Substitutions in a minibinder against a ubiquitin-conjugating enzyme

The target was the eukaryotic ubiquitin-conjugating enzyme E2-17 kDa, isoform X3. Its site comprised the N-terminal helix, which presents both charged and hydrophobic side chains, and a nearby strand and loops.

Target sequence: MSTPARRRLMRDFKRLQEDPPTGVSGAPTDNNIMIWNAVIFGPHDTPFEDGTFKLTIEFTEEYPNKPPTVRFVSKMFHPNVYADGGICLDILQNRWSPTYDVSAILTSIQHLIYRSSITSLIIIIP

Starting binder, 69 residues: DEEEEEDEELIEELRELKRRLRRRYRRAMRRLARAKSGSAEGRALAAEARSLRRQIITIENFLEELMQQ

Predicted starting complex, target first:
């Protein structure tokens, strides 16, 4: 049975495919629309240009009224990334707005790891 | 009526997206058929094709879900 959250996520998916932000991609898993896999590519003209940052996004039926849970799968050392892959980002917590979609979430995370002061020490362990 | 109209619009949008993804899938498969066995290009094309196939299946399952309500 379809729900408002599932309908919204498929609209987010369509928007992401039609107007993808540079350097991000994401899609629902094939067995659960409420769980997504996403990738953020390293920023141009940085030491991380060839890097890929894999993450999972878990939604609840309260999306978009409440934010999803986002976690990096790739291991990394970054001031705003916890040991379990969790992300310290205000729009995923107290600054969430229902107007944000998956594209906005991925773009915000991309900017977080792109900023030179925040990305000064990023270590990706294969 | 409003929910029904919104669902009909979403169905049409997803059918269009599915058509685009199918075109990309066929293009990737044609290029894969021409790629050298074991090459980096071939592996990338195969990964792209698998990803596109999963996305198409996701859309199909969701469309079936909407149309059976």
């Amino acid at each position: 049975m379809s729900t408002p959250a599932r309908r919204r996520l498929m609209r987010d998916f369509k928007r992401l495919q039609e107007d993808p932000p540079t350097g991000v991609s994401g899609a629902p898993t094939d067995n659960n629309i409420m769980i997504w896999n996403a990738v953020i590519f390293g920023p141009h003209d940085t030491p991380f240009e060839d890097g890929t940052f894999k993450l999972t996004i878990e939604f609840t039926e309260e999306y978009p009224n409440k934010p999803p849970t986002v976690r990096f799968v790739s291991k990394m050392f970054h001031p705003n990334v916890y040991a379990d892959g969790g992300i310290c980002l205000d729009i995923l917590q107290n600054r969430w707005s229902p107007t944000y979609d998956v594209s906005a979430i991925l773009t915000s995370i991309q900017h977080l790891i792109y900023r030179s002061s925040i990305t000064s020490l990023i270590i990706i362990i294969p | 009526d409003e929910e029904e109209e919104e669902d009909e619009e979403l169905i049409e949008e997803l059918r269009e997206l599915k058509r685009r993804l199918r075109r990309r899938y066929r293009r990737a498969m044609r290029r894969l058929a021409r790629a050298k066995s074991g090459s980096a290009e071939g592996r990338a094309l195969a990964a792209e094709a698998r990803s596109l196939r999963r996305q198409i299946i996701t859309i199909e399952n969701f469309l079936e879900e909407l149309m059976q309500q």

The binder's first helix lay along target Arg7, Arg11, Lys14 and Glu18, while its second covered a hydrophobic patch formed by target Met10, Phe13, Pro28 and Ile33. All structures and effects on binding described here came from computation, not experiment. Each trial altered the running best, initially the starting binder, and its substitutions were carried forward only where stated.

Trial 1 made E6M, R20Q and L66D. Binder Glu6 had a backbone hydrogen bond with target Arg11, Arg20 a salt bridge with target Glu18, and Leu66 rested against target Arg7. Predicted affinity was far lower. The backbone bond survived and Asp66 hydrogen-bonded to target Ser2, but Gln20 found no steady partner. Losing the bridge and the leucine's packing may have outweighed that gain.

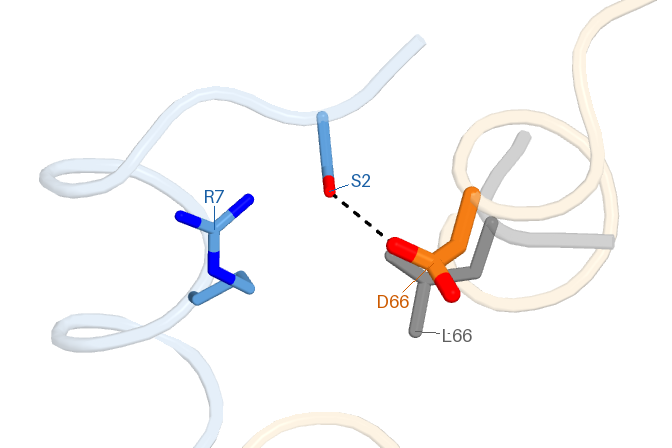
L66D beside target Ser2 and Arg7, with the old side chain gray, the new one orange and target residues blue. These views use one predicted model apiece and draw its polar contacts as dashes; the text follows the consensus of the predictions, so the two can differ.

Trial 2 combined E6D, E13W and E65H. Binder Glu6 had bonded to target Arg11 and Glu13 touched target Lys14, while Glu65 touched target Met1, hydrogen-bonded to Ser2 and paired with Arg6. The set was predicted to weaken binding greatly. No reliable pose emerged; one possible cause was that histidine lacked the negative charge to pair with target Arg6.

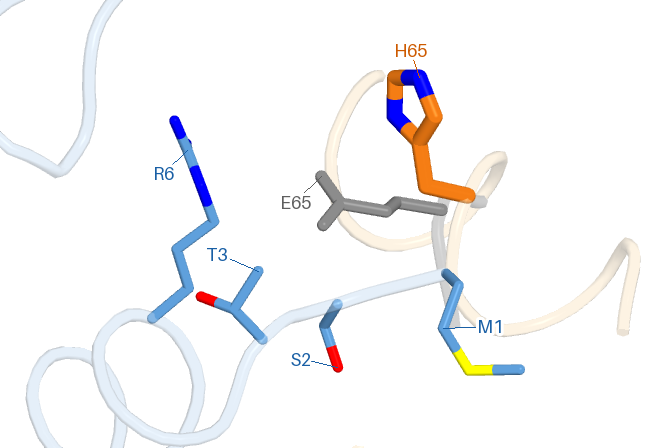
E65H with target Met1, Ser2, Thr3 and Arg6.

Trial 3 introduced L14Y, R24K and E65D. Binder Leu14 had contacted target Met10, Arg24 grazed target Gln17, and Glu65 held target Ser2 and Arg6. By the model, the variant was much less likely to bind, and its placement was uncertain. Tyrosine may have crowded the interface, or the shorter aspartate fallen short of its partners.

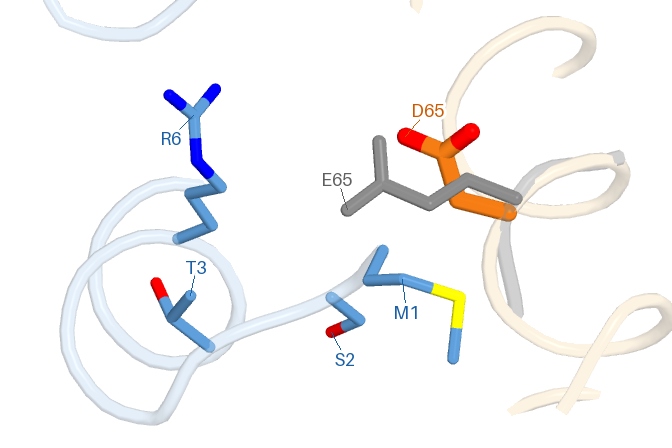
E65D near target Met1, Ser2, Thr3 and Arg6.

Trial 4 tested E13M, I59V and L66K, at positions that had touched target Lys14, Phe13 and Arg7, respectively. These were predicted to destabilize the complex severely, leaving no dependable structure. Removing an acid and adding a lysine plausibly suited the positively charged target helix poorly.

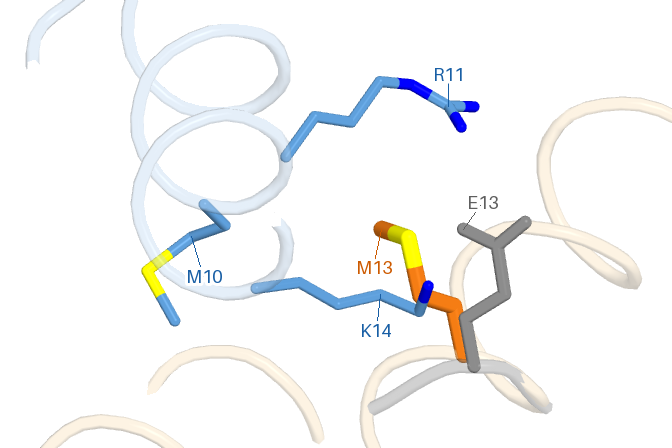
E13M overlaid on the earlier pose, with target Met10, Arg11 and Lys14.

Trial 5 made E3R, E65D and L66E. Binder Glu3 had formed a salt bridge with target Arg7, which Leu66 also touched, and Glu65 another with target Arg6. Predicted affinity was lower. Arg3 now sat near target Arg7, Asp65 made only a backbone bond with target Met1, and Glu66 bonded to target Ser2. Charge repulsion and the lost bridges probably outweighed gains such as binder Asp7 pairing with target Arg11.

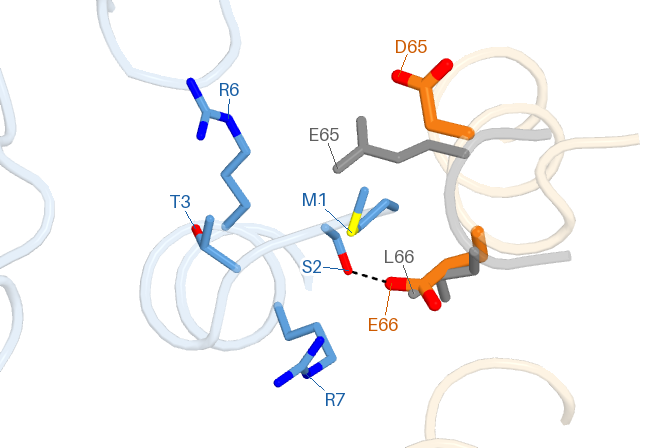
E65D and L66E with target Met1, Ser2, Arg6 and Arg7.

Trial 6 brought D7A, L10A and F62Q. Binder Asp7 had paired with target Arg7, Leu10 lay against target Arg7 and Arg11, and Phe62 nestled among target Arg6, Arg7, Met10 and Ile33. The substitutions were predicted to diminish binding sharply. No clear pose remained, perhaps because a charge pair and much hydrophobic surface disappeared together.

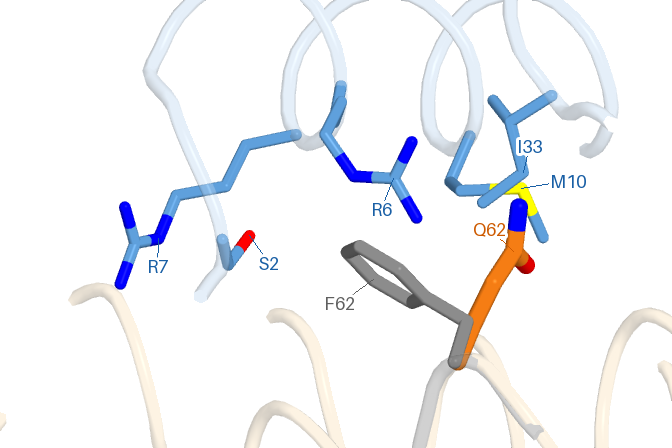
F62Q overlaid on the earlier pose, with target Arg6, Arg7, Met10 and Ile33.

Trial 7 changed the first helix with L10R, L17E and R20N. Binder Leu10 had touched target Arg7 and Arg11, Leu17 target Phe13, Lys14 and Gln17, and Arg20 target Glu18. The model rated binding far less likely and could not place the variant reliably. An arginine among arginines and an acid beside an aromatic ring were both plausible liabilities.

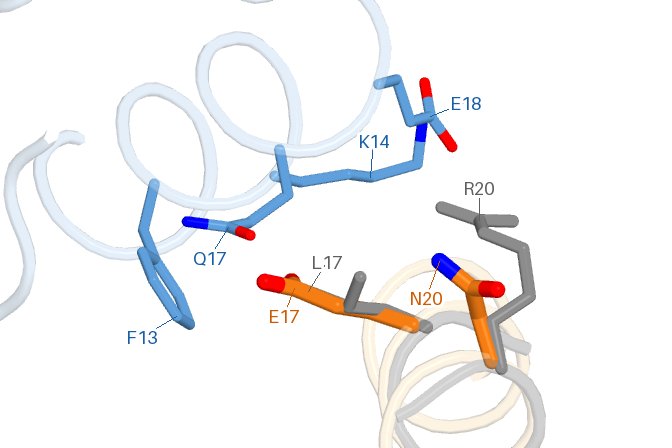
L17E and R20N overlaid on the earlier pose, with target Phe13, Lys14, Gln17 and Glu18.

Trial 8 tried D7P, L17V and L66F. Binder Asp7 and Leu66 had both engaged target Arg7, and Leu17 reached target Phe13, Lys14 and Gln17. Predicted affinity fell steeply, with no trustworthy pose. Proline may have disrupted the first helix, and valine offered less reach than leucine.

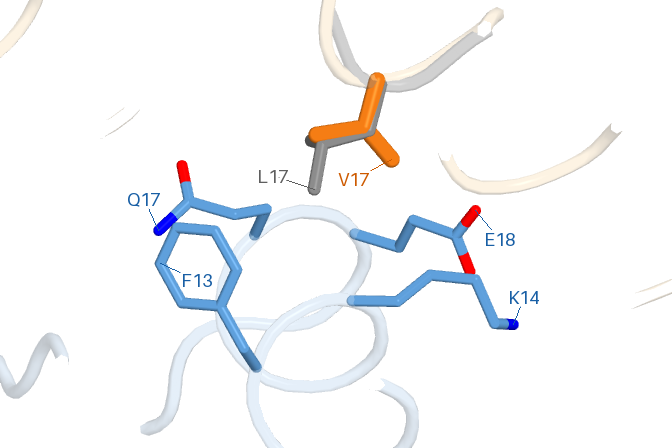
L17V facing target Phe13, Lys14, Gln17 and Glu18.

Trial 9 applied R20H, I59K and Q69Y, whose original residues had met target Glu18, Phe13 and Ser2, respectively. The combination was predicted to destabilize the complex greatly. The arrangement was unresolved, though burying a lysine's charge against target Phe13 would probably be costly.

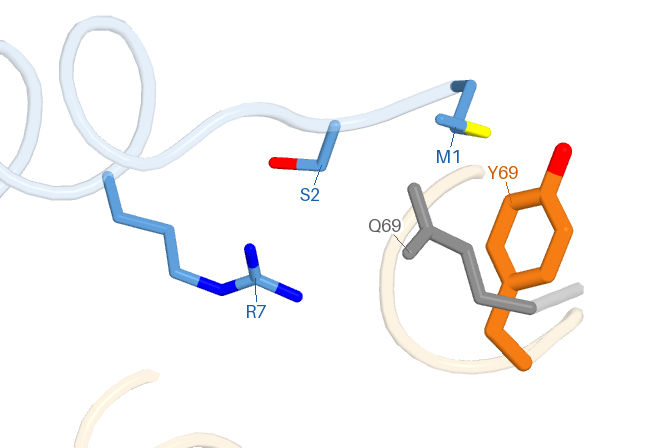
Q69Y overlaid on the earlier pose, with target Met1, Ser2 and Arg7.

Trial 10 made F62I, E65D and Q69M near the binder's C-terminus. Phe62 had covered target Met10 and its neighbors, Glu65 held target Ser2 and Arg6, and Gln69 touched target Ser2. Predicted affinity was much lower, and no convincing pose appeared. Shortening the side chains at both 62 and 65 may have loosened this end.

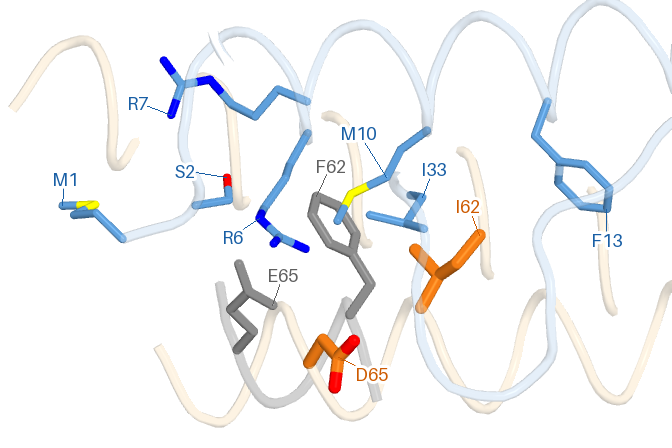
F62I and E65D among target Ser2, Arg6, Met10, Phe13 and Ile33.

Trial 11 combined L17T, T58Y and N61H. Binder Leu17 had contacted target Phe13, Lys14 and Gln17, Thr58 sat against target Met10 and Pro28, and Asn61 brushed target Asp30. Binding was predicted to weaken drastically, without a reliable structure. Tyrosine was possibly too large for its space, or threonine too small and polar to replace leucine.

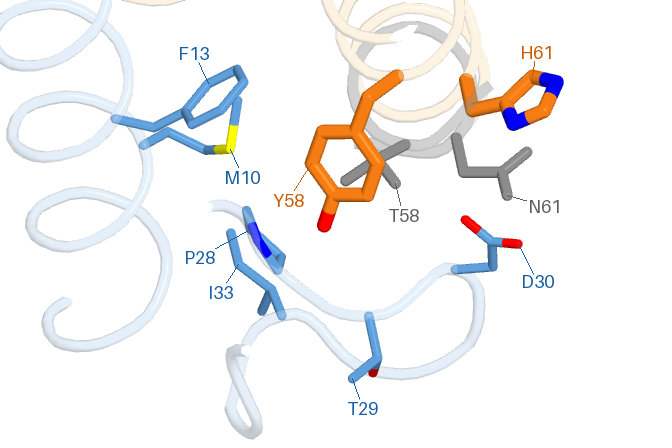
T58Y and N61H with target Met10, Phe13, Pro28 and Asp30.

Trial 12 changed the second helix with T58V, I59S and F62M. Binder Thr58 had touched target Met10 and Pro28, Ile59 target Phe13, and Phe62 target Arg6, Arg7, Met10 and Ile33. The set was predicted to strengthen binding and became the running best. Val58 settled against target Phe13 and Pro28, and Met62 spanned target Met10, Phe13, Pro28 and Ile33, while Ser59 scarcely reached target Phe13. A compact nonpolar valine and a flexible methionine probably fitted the patch better, although no substitution was tested alone.

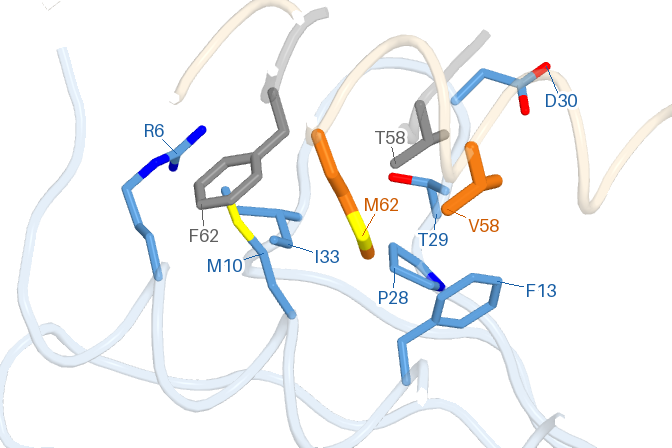
F62M and T58V with target Met10, Phe13, Pro28 and Ile33.

Trial 13 introduced Q55Y, V58F and E65W. Binder Gln55 had contacted target Phe13 and Gln17, Val58 target Phe13 and Pro28, and Glu65 target Ser2, Arg6 and Met10. These were predicted to diminish binding greatly. All the new rings packed against the target, but Trp65 lacked glutamate's hydrogen bond and salt bridge, and binder Met62 lost target Pro28 and Ile33. The added bulk apparently displaced better interactions.

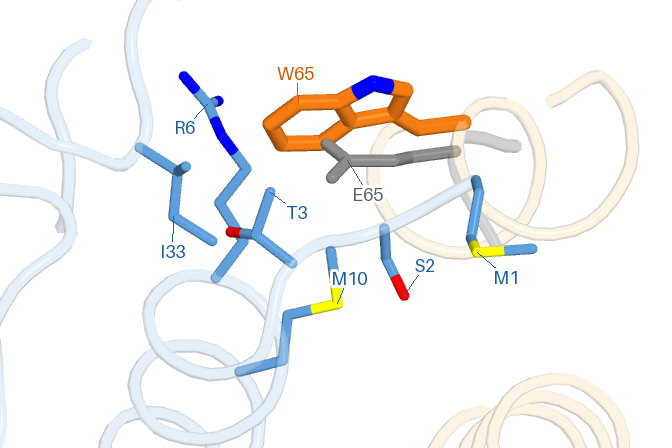
E65W with target Ser2, Arg6, Met10 and Ile33.

Trial 14 tested R20L, A47R and Q55A. Binder Arg20 had paired with target Glu18, Ala47 had no lasting contact, and Gln55 touched target Phe13 and Gln17. Predicted affinity was higher, and all three joined the running best. Leu20 lay against target Glu18, Ala55 made only glancing contact, and Arg47 found no steady partner. Unchanged binder Arg24 now hydrogen-bonded to the backbone of target Gln17 and Glu18. Smaller side chains nearby may have let it approach, offsetting the lost salt bridge.

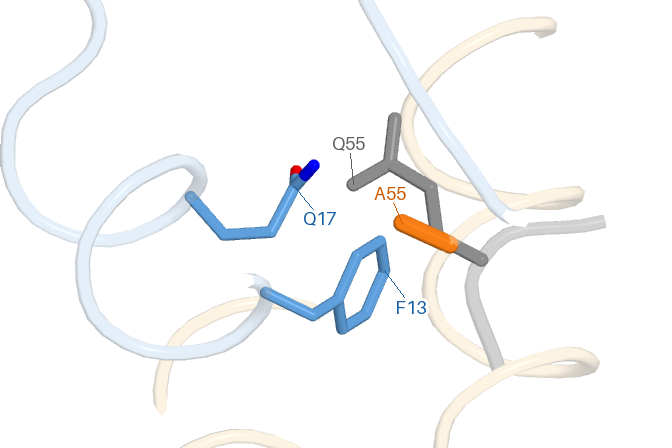
Q55A beside target Phe13 and Gln17.

Trial 15 made S51A, N61M and L63I. Binder Asn61 had grazed target Asp30, while Ser51 and Leu63 lacked steady contacts. Predicted affinity was essentially unchanged. Met61 leaned on target Asp30, but a nonpolar contact with a charged loop residue probably offered little.

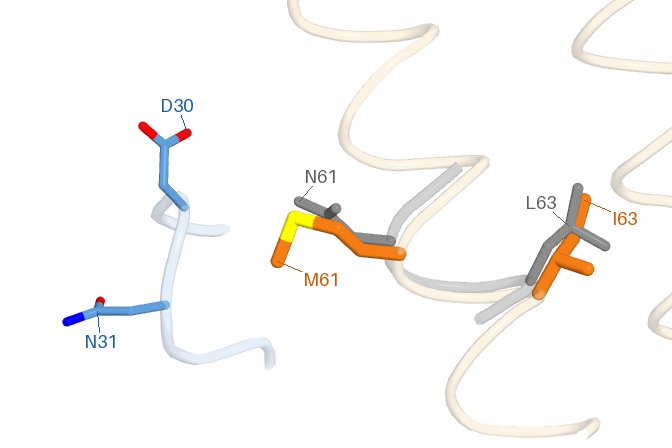
N61M and L63I with target Asp30 and Asn31.

Trial 16 paired A44E with N61M and L63I; again only binder Asn61 had brushed the target, at Asp30. By the model, binding was about as likely as for the running best. Met61 only skimmed target Thr29 and Asp30, and the others stayed unengaged, suggesting that these positions were peripheral.

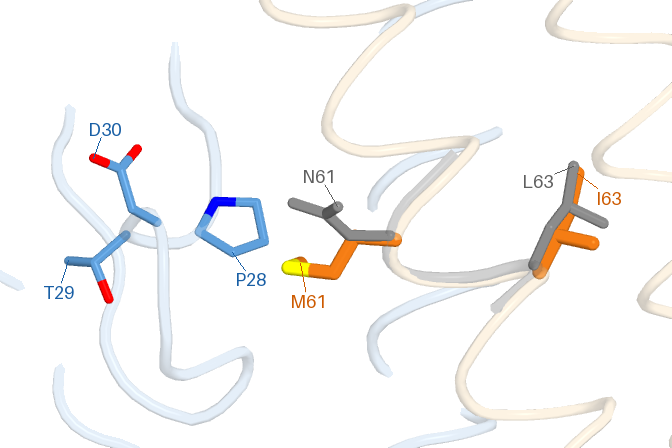
N61M and L63I with target Pro28, Thr29 and Asp30.

Trial 17 brought D7W, V58W and M62T. Binder Asp7 had paired with target Arg7, while Val58 and Met62 together covered target Met10, Phe13, Pro28 and Ile33. The variant was predicted to destabilize the complex severely and had no dependable pose. A lost charge pair, crowding at 58 and short reach at 62 could each have contributed.

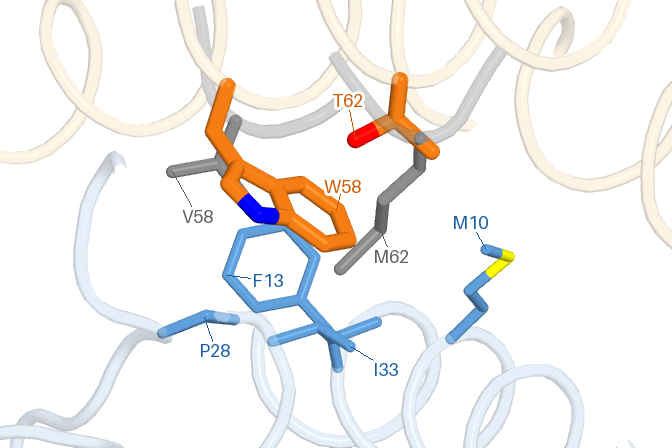
V58W and M62T overlaid on the earlier pose, with target Met10, Phe13, Pro28 and Ile33.

Trial 18 combined L10Y, L21T and E65Q. Binder Leu10 had touched target Arg7, Met10 and Arg11, Leu21 grazed target Gln17, and Glu65 engaged target Ser2, Arg6 and Met10. Predicted affinity was far lower, with contacts too uncertain to read. Neutral glutamine could not keep the salt bridge, and tyrosine may have fitted poorly.

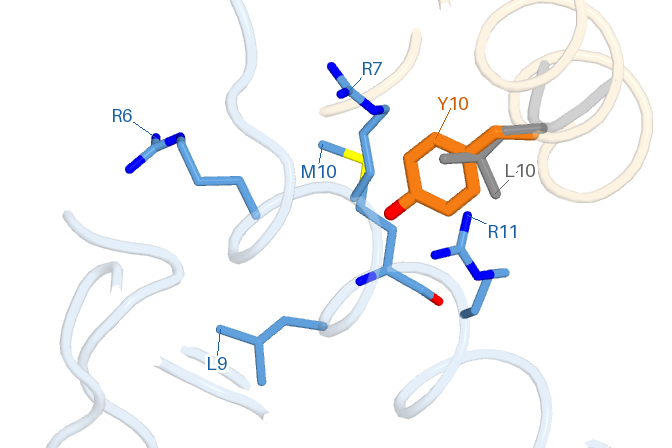
L10Y with target Arg6, Arg7, Met10 and Arg11.

The best design overall came from trial 14 and carried R20L, A47R, Q55A, T58V, I59S and F62M. Its predicted affinity was far higher than the starting binder's, and its interface was modelled with confidence.

Final sequence: DEEEEEDEELIEELRELKRLLRRRYRRAMRRLARAKSGSAEGRALAREARSLRRAIIVSENMLEELMQQ

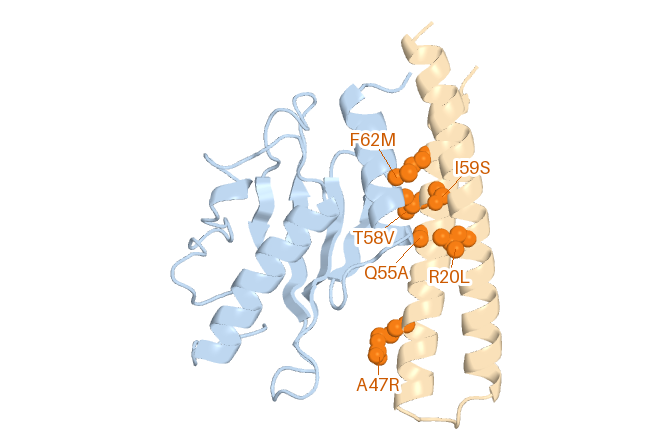
The final complex, with the target pale blue, the binder pale orange and side chains differing from the start as orange spheres.

The predictions favored a closely fitted hydrophobic center with polar anchors at its ends, although grouped substitutions left individual effects inferred. On the binder's second helix, that meant compact valine at 58 and flexible methionine at 62 over target Met10, Phe13, Pro28 and Ile33, with Leu66 against target Arg7 and Met10. Binder Glu65 supplied the length and charge to hold target Ser2 and Arg6, and every variant replacing it had lower predicted affinity. On the first helix, the favored design kept acids at 3 and 7 for target Arg7, leucines at 10, 14, 17 and 20 along the target helix, and Arg24 for the backbone of target Gln17 and Glu18. The predictions disfavored sets that put large aromatics at 58, small or polar residues at 10, 17 or 62, positive charges near target Arg7, or proline in the first helix.